Mutations in a minibinder against a bacterial DUF6922 protein

The target is a bacterial DUF6922 domain-containing protein.

Target sequence: MGNSEDKLKLNKQKVFRINWNFTEKVSIPGSFKDYLWEYKDFAPLEILIKRVLQYGNFEEIKEIFELYPDETFQIALKYPDIRRGVKFWIKKWKGSTI

Starting binder sequence: QSLKDLTLDEQREMMMNALNFIEEQIAKIKRTGKVENRDEIEGIAFLLETMISAGYLKTLFARILEALRERVRKAVAEIKKLLQ

Predicted complex (target, then binder):
């Protein structure tokens, strides 16, 4: 069926075709600069959030959610290559906000 | 709630509760062959990975801390294998 490597390859292919919704450039928080290696001081919000959800730990995904709760929720649901455990926390935290 | 805002006792309790949950899920999956609560399992495993990589509980006695971290690594590796 699919092992973990096959599933990851399929998710990467799907992500390649996803259009961005949040193209405004925002300041990159210092804690996230290593995840955004091709950018200097500003990055489009879409890729900032996507990279933090992709590579960040629990505290980092909490930080990006608090900065951009609605956008982080939308991006977490939109990209299939974001880990299920990360999506779990973003959905849980979104359900706790009004 | 940020993990860094927790006291050492709260961090220990959170790690122990999360670890006990994962170990119970491992035993349940082995017994039943079924995975329930997959999203929650993967969420708690992700939290545990952060806790052992970020060095939480650094001021706990070194031997106790390393034994706990090893239990977490083993449990996380096992549940990931069972969820493949």
């Amino acid at each position: 069926m699919g092992n973990s490597e096959d599933k990851l390859k399929l998710n990467k292919q799907k992500v390649f075709r996803i259009n961005w919704n949040f193209t405004e450039k925002v300041s990159i928080p210092g804690s996230f600069k290593d995840y955004l290696w091709e950018y200097k001081d500003f990055a489009p919000l879409e890729i900032l959030i996507k990279r933090v959800l992709q590579y960040g730990n629990f505290e980092e995904i909490k930080e990006i959610f608090e900065l951009y709760p609605d956008e982080t929720f939308q991006i977490a649901l939109k990209y299939p290559d974001i880990r299920r455990g990360v999506k779990f926390w973003i959905k849980k935290w979104k359900g706790s906000t009004i | 709630q940020s993990l860094k805002d927790l006291t050492l006792d709260e961090q220990r309790e959170m790690m122990m509760n999360a670890l006990n949950f994962i170990e119970e899920q491992i035993a349940k999956i082995k017994r039943t062959g079924k995975v329930e609560n997959r999203d929650e399992i993967e969420g708690i495993a992700f939290l545990l990975e952060t806790m052992i990589s970020a060095g939480y509980l650094k001021t706990l006695f070194a031997r106790i801390l390393e034994a706990l971290r090893e239990r977490v690594r083993k449990a996380v590796a096992e549940i990931k294998k069972l969820l493949q």

All structures and binding effects described here are computed predictions, and none has been measured.

Q: Does the binder mutation L57G strengthen or weaken the complex with the target?

A: It is predicted to do neither. Position 57 lies in a binder loop, and neither leucine nor glycine makes lasting contact with the target, which may be why the side chain is dispensable. The starting design remains the current lead.

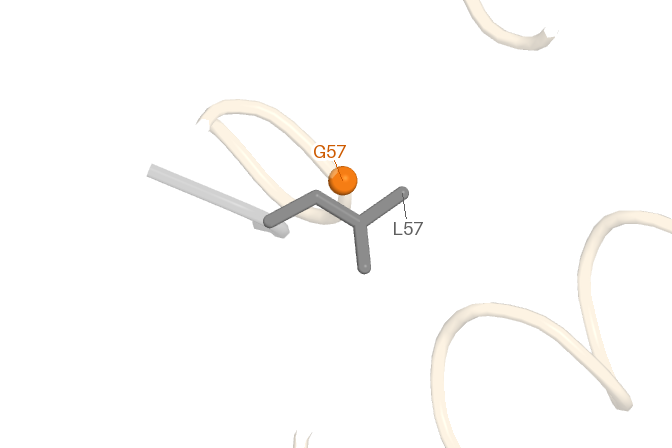
L57G, with no target residue near enough to draw; close-ups show the old side chain in gray, the new one in orange and target residues in blue. These views use one predicted model apiece and draw its polar contacts as dashes; only those that persist from model to model count as bonds in the text.

Q: Consider Q1Y, R38K and G43R together. Do they raise, lower or preserve binding?

A: They lower predicted binding sharply and are dropped. In the current lead, loop residue Q1 grazes target K62. In helix 2, R38 rests against the like-charged target R84, and the G43 backbone hydrogen-bonds to target W89. The variant cannot be placed reliably on the target. Arginine may be too bulky where glycine allows a close approach, but no single mutation can be blamed.

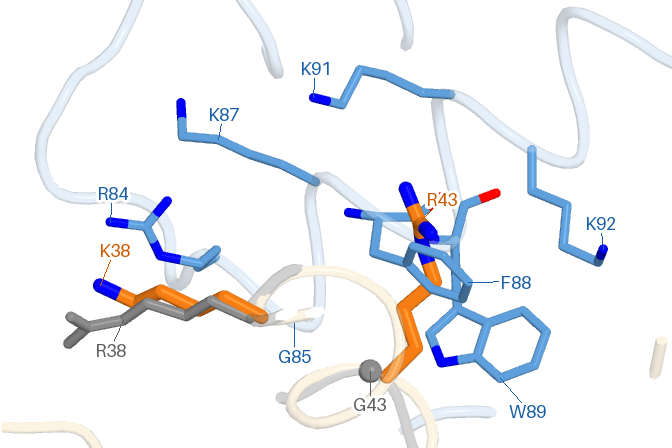
G43R and R38K overlaid on the earlier design's pose, with target residues including R84, G85, F88 and W89.

Q: Is the effect of T50N on affinity enhancing, neutral or detrimental?

A: Detrimental, as modelled. Binder T50, in helix 2, lies against target N57 and F58 and hydrogen-bonds to the F58 backbone. Asparagine keeps that bond and the F58 contact but loses N57, suggesting that the hydrogen bond alone cannot replace threonine's compact, branched fit. T50 stays.

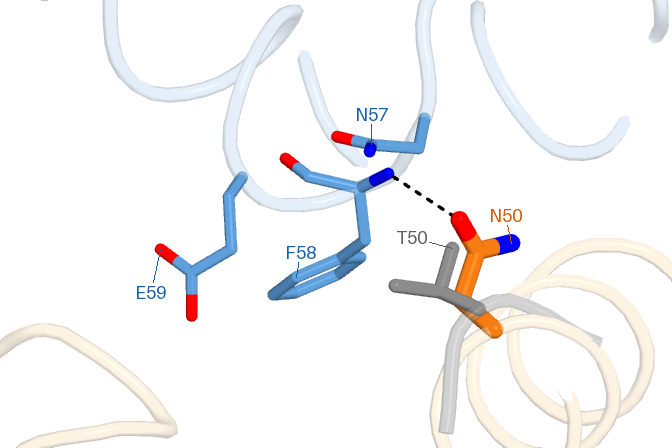
T50N with target N57, F58 and E59.

Q: Could F46W give the binder a tighter hold on the target?

A: No, the predicted hold is looser. Binder F46, in helix 2, nestles among target N57, F58, I61, R83 and V86. With tryptophan, no dependable bound arrangement emerges, perhaps because the larger ring does not fit this partly hydrophobic site. The mutation is discarded.

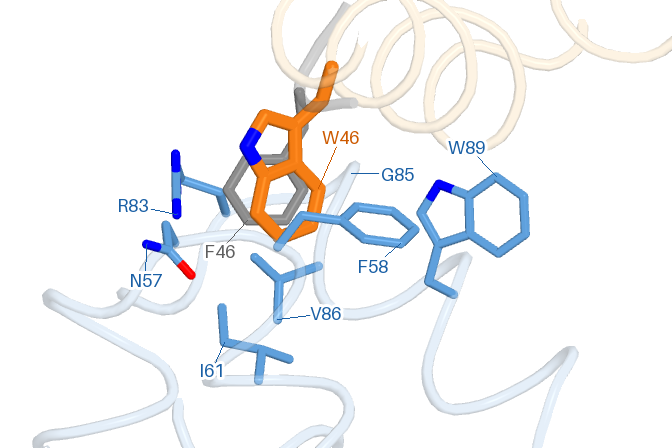
F46W with target residues including N57, F58, I61, R83 and V86.

Q: Is the R12V variant worse at binding than the current lead?

A: No, it is predicted to be better, and it becomes the current lead. A long, positive side chain in helix 1 gives way to a small hydrophobic one. Neither touches the target consistently, so the contacts do not explain the gain.

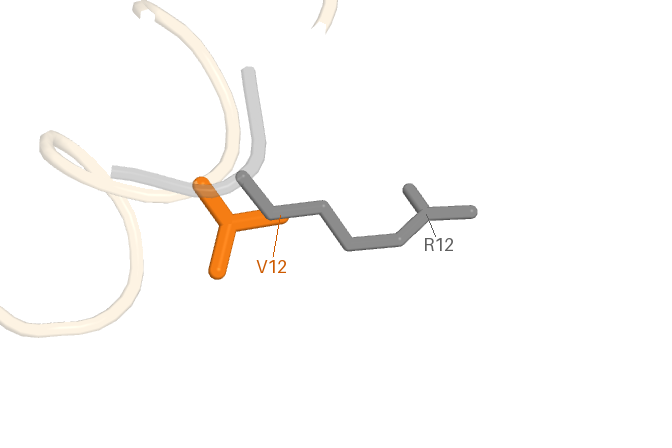
R12V, with no target residue close enough to show.

Q: Does I44Y strengthen or weaken the complex?

A: Neither, according to the prediction. Binder I44, in helix 2, touches target W89, while tyrosine's aromatic ring reaches target F88 as well. Elsewhere, binder S2 loses its hydrogen bond to target E59, which may offset the added packing. The current lead is unchanged.

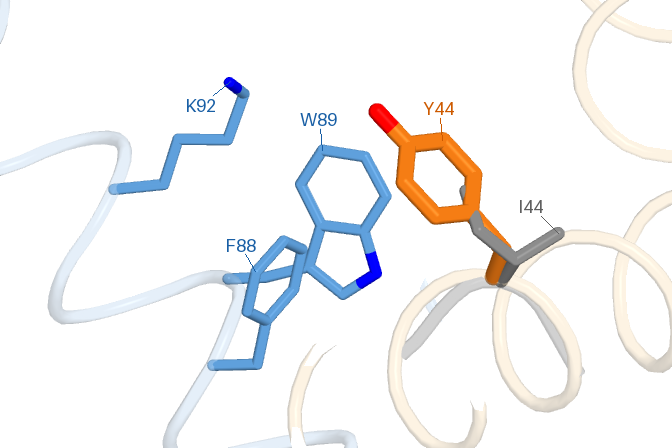
I44Y with target F88, W89 and K92.

Q: Consider N20R, I44Y and F61D together. Do they raise, lower or preserve binding?

A: They raise predicted binding, and all three enter the current lead. Binder Y44 again adds target F88 to the W89 contact, while binder L3 stops packing against target E59. Binder positions 20, in helix 1, and 61, in a loop, have no persistent target contact before or after. Since I44Y alone is neutral, the gain seems to need at least one of the other mutations, though the contacts do not show why.

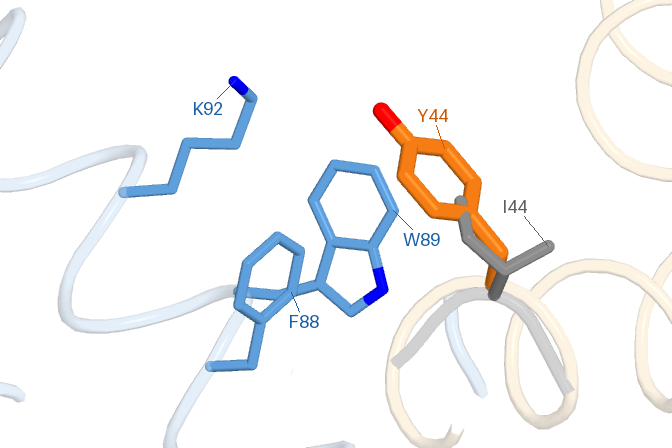
I44Y in the combined variant, with target F88, W89 and K92.

Q: How does E24R affect affinity: is it enhancing, neutral or detrimental?

A: Neutral, as computed. The mutation reverses a charge in helix 1, but neither glutamate nor arginine has a stable partner on the target, so the sign probably matters little here. E24 is retained.

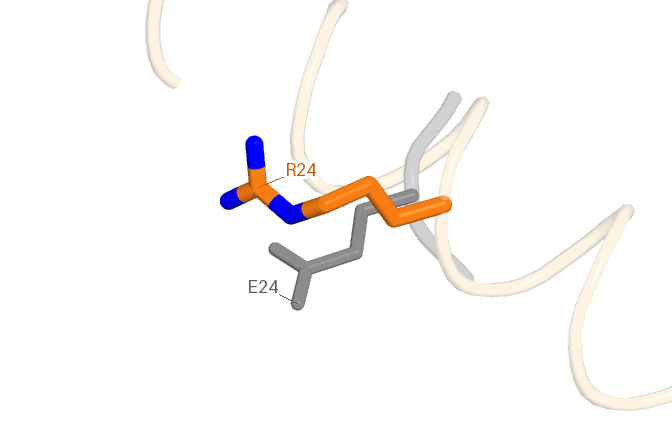
E24R, with no target residue within drawing range.

Q: Could L47N give the binder a tighter hold?

A: No, a much looser hold is expected. Binder L47, in helix 2, spans target F58 and W89. Asparagine touches only F58, and binder L3 also loses its backbone hydrogen bond to target E59. A short polar amide seems poorly suited to bridging these aromatic rings. L47 stays.

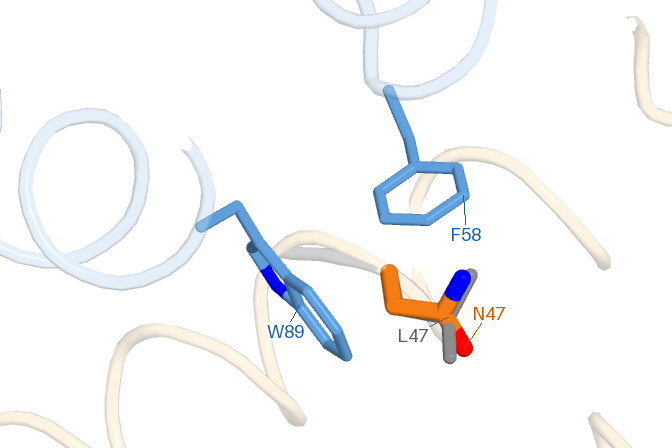
L47N with target F58 and W89.

Q: Is the L47E variant worse at binding than the current lead?

A: No, it is predicted to be about equivalent. Glutamate, like leucine, touches both target F58 and W89. Binder M14 gains contact with target F58, while the backbone bond from binder L3 to target E59 is again lost. Glutamate is longer than asparagine, so reaching both rings may matter more than being strictly hydrophobic. The current lead keeps leucine.

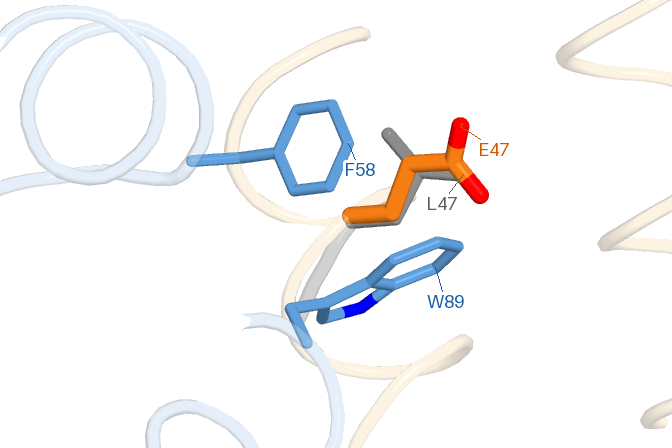
L47E with target F58 and W89.

Q: Does T50I strengthen or weaken the complex?

A: It weakens the modelled complex and is set aside. Isoleucine preserves the packing against target N57 and F58 but lacks the hydroxyl that bonds to the F58 backbone. New contacts from binder L3 and Y56 to target E59 do not make up the difference. Together with T50N, this suggests that the site needs both threonine's shape and its hydrogen bond.

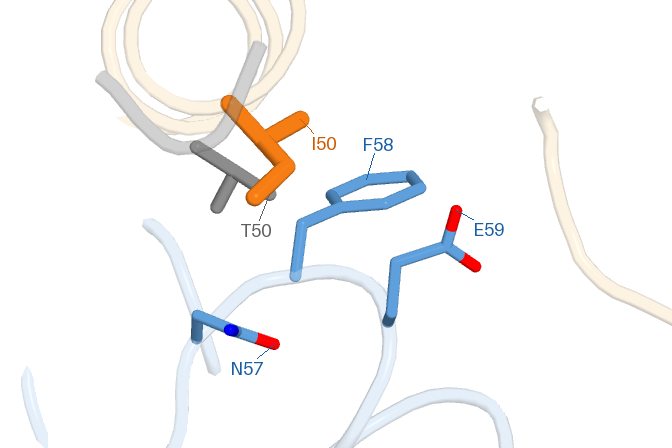
T50I with target N57, F58 and E59.

Q: Consider F46L. Does it raise, lower or preserve binding?

A: It raises predicted binding and joins the current lead. Phenylalanine here touches target N57, F58, I61 and V86, whereas leucine keeps only N57 and F58. Binder L3 regains its packing against target E59, and binder E42 loses its salt bridge to target R84. These changes do not readily explain the gain. Given the result for the larger tryptophan, a smaller hydrophobic side chain may let helix 2 settle more comfortably.

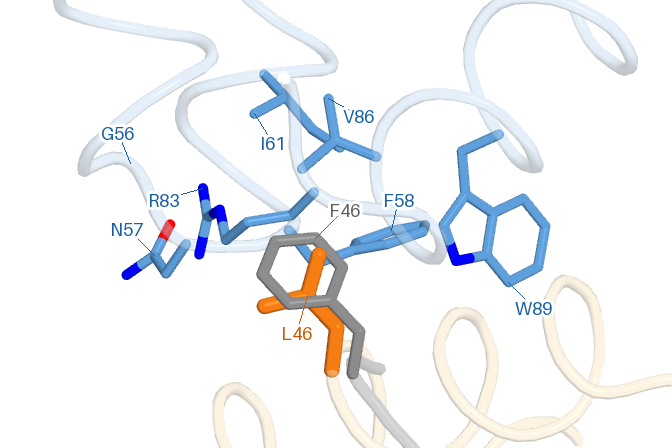
F46L with target residues including N57, F58, I61 and V86.

Q: Is the combined effect of L3K, E42Q and G43A on affinity enhancing, neutral or detrimental?

A: Strongly detrimental in the prediction, so none is kept. In the current lead, loop residue L3 lies against target F58 and E59 and bonds to E59 through its backbone. In helix 2, E42 touches target R84 and the G43 backbone bonds to target W89. The variant's position on the target is uncertain. Adding charge at 3, removing it at 42 or crowding 43 with a methyl group could each contribute.

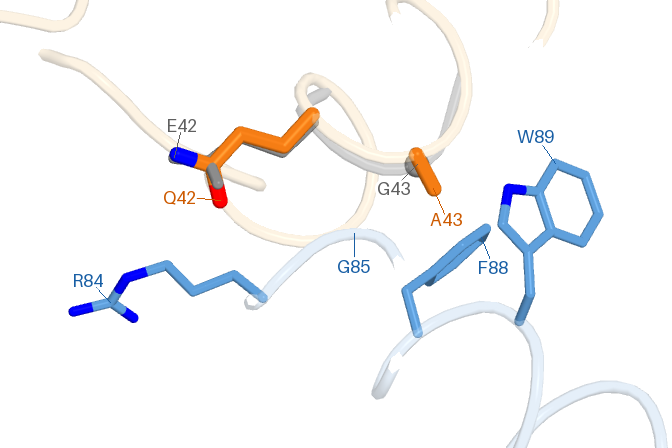
G43A and E42Q overlaid on the earlier design's pose, with target R84, G85, F88 and W89.

Q: Could T7S give the binder a tighter hold?

A: No, the modelled hold stays similar. Serine keeps the hydroxyl and drops a methyl group at a loop position where neither residue steadily engages the target. T7 remains.

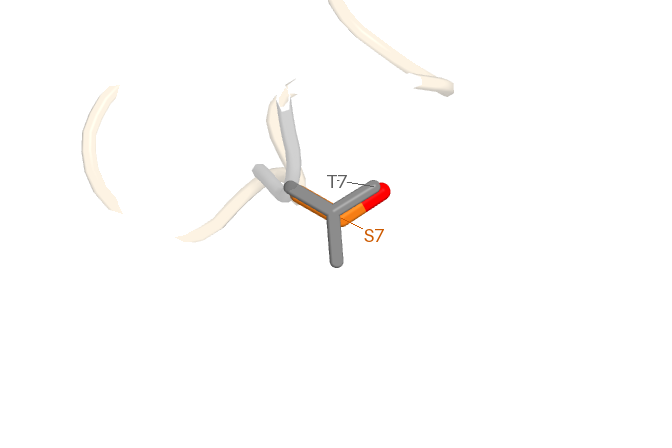
T7S, with no target residue near enough to appear.

Q: Is the E40L variant worse at binding than the current lead?

A: Yes, it is predicted to be far worse. Both glutamate and leucine at this helix 2 position touch target F88. However, binder Y44 loses its own F88 contact and binder Q1 loses a backbone hydrogen bond to target E66, although binder L46 gains target V86. Leucine looks a natural partner for an aromatic ring, but here it may shift how the binder sits. E40 stays.

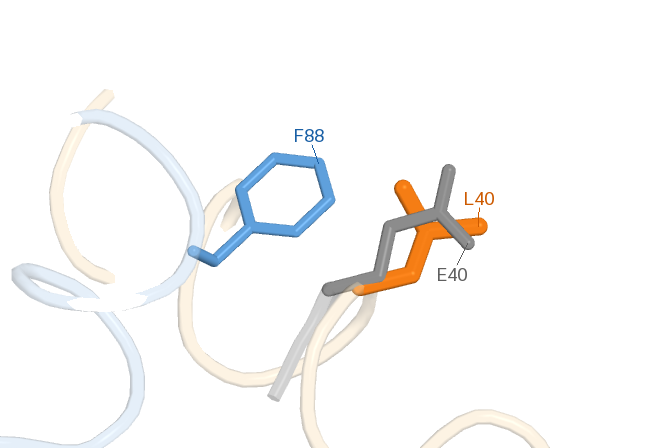
E40L with target F88.

Q: Does R38L strengthen or weaken the complex?

A: It is expected to do neither. Leucine maintains arginine's contact with target R84 while removing the close pairing of positive charges, and binder E42 recovers its salt bridge to R84. These apparently favorable changes bring no clear benefit, for reasons the contacts leave open. The current lead keeps R38.

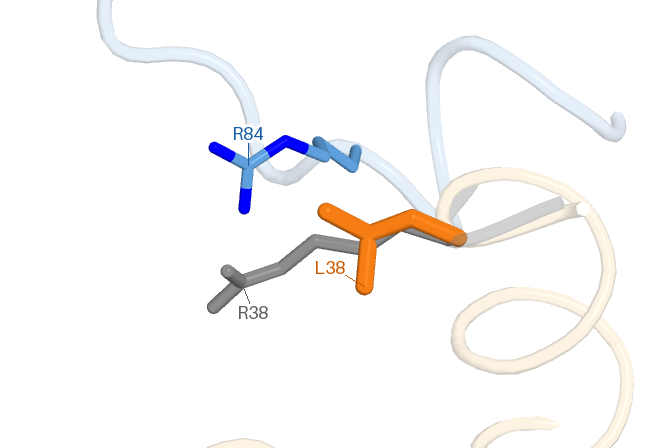
R38L with target R84.

Q: Consider L3Y, E40V and E42M together. Do they raise, lower or preserve binding?

A: They greatly lower predicted binding and are dropped. In the current lead, L3 meets target F58 and E59, E40 meets target F88, and E42 meets target R84. The variant has no trustworthy placement from which to read new contacts. Replacing E40 with a hydrophobic residue echoes E40L, but the bulkier ring at 3 or the lost charge at 42 could also be responsible.

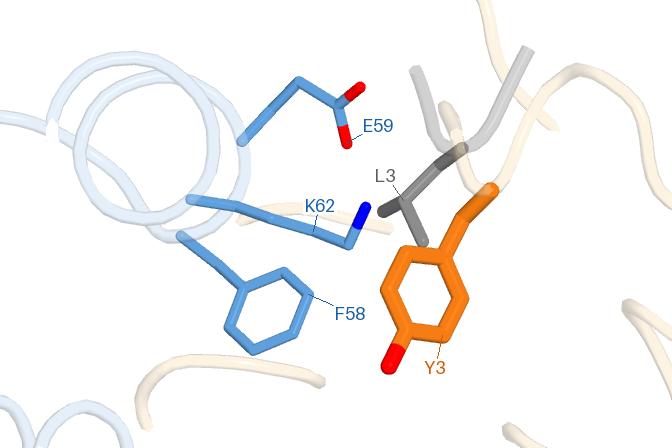
L3Y with target F58, E59 and K62.

Q: Is R69Q enhancing, neutral or detrimental to affinity?

A: Neutral, as predicted. Neither arginine nor the uncharged glutamine at this helix 3 position makes sustained target contact. Binder L3 loses its packing against target E59 at no evident cost. The current lead stands.

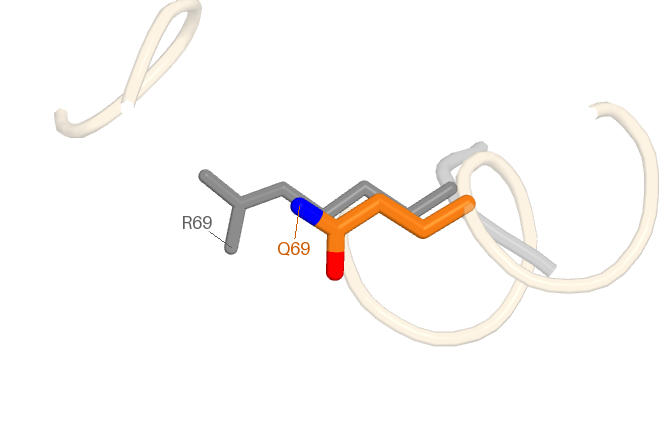
R69Q, with no target residue close enough to draw.

The best design overall carries R12V, N20R, I44Y, F46L and F61D. It is predicted to bind far better than the starting design, and its interface is modelled with confidence.

Final binder sequence: QSLKDLTLDEQVEMMMNALRFIEEQIAKIKRTGKVENRDEIEGYALLLETMISAGYLKTLDARILEALRERVRKAVAEIKKLLQ

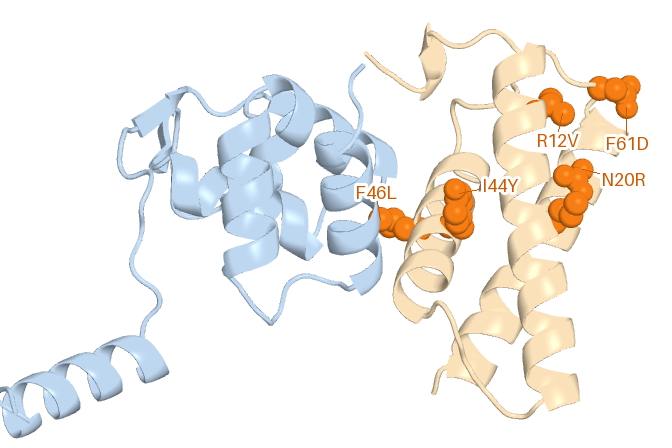
The whole final complex, with the target in pale blue, the binder in pale orange and side chains that differ from the start as orange spheres.

For this target, the predictions favor a binder whose helix 2 fits closely against target N57, F58, F88 and W89. Binder position 46 does best with a moderately sized hydrophobic residue, leucine. Position 47 needs enough reach for both target F58 and W89, which leucine or glutamate provides. Position 50 favors threonine, which combines packing with a hydrogen bond to the target backbone. Glutamate suits position 40, and tyrosine at 44 extends the aromatic packing, though it brings no gain alone. Glycine is the safest choice at 43, although its replacements appear only alongside other mutations.

Around this core, binder D39 forms a salt bridge with target R84, and binder S2, Y56 and the L3 backbone hydrogen-bond to target E59. Away from the interface, the predictions also favor valine at 12, and R20 with D61 in the presence of Y44. They argue against tryptophan at 46, asparagine at 47, leucine at 40, and replacements at 50 that give up either the packing or the hydrogen bond.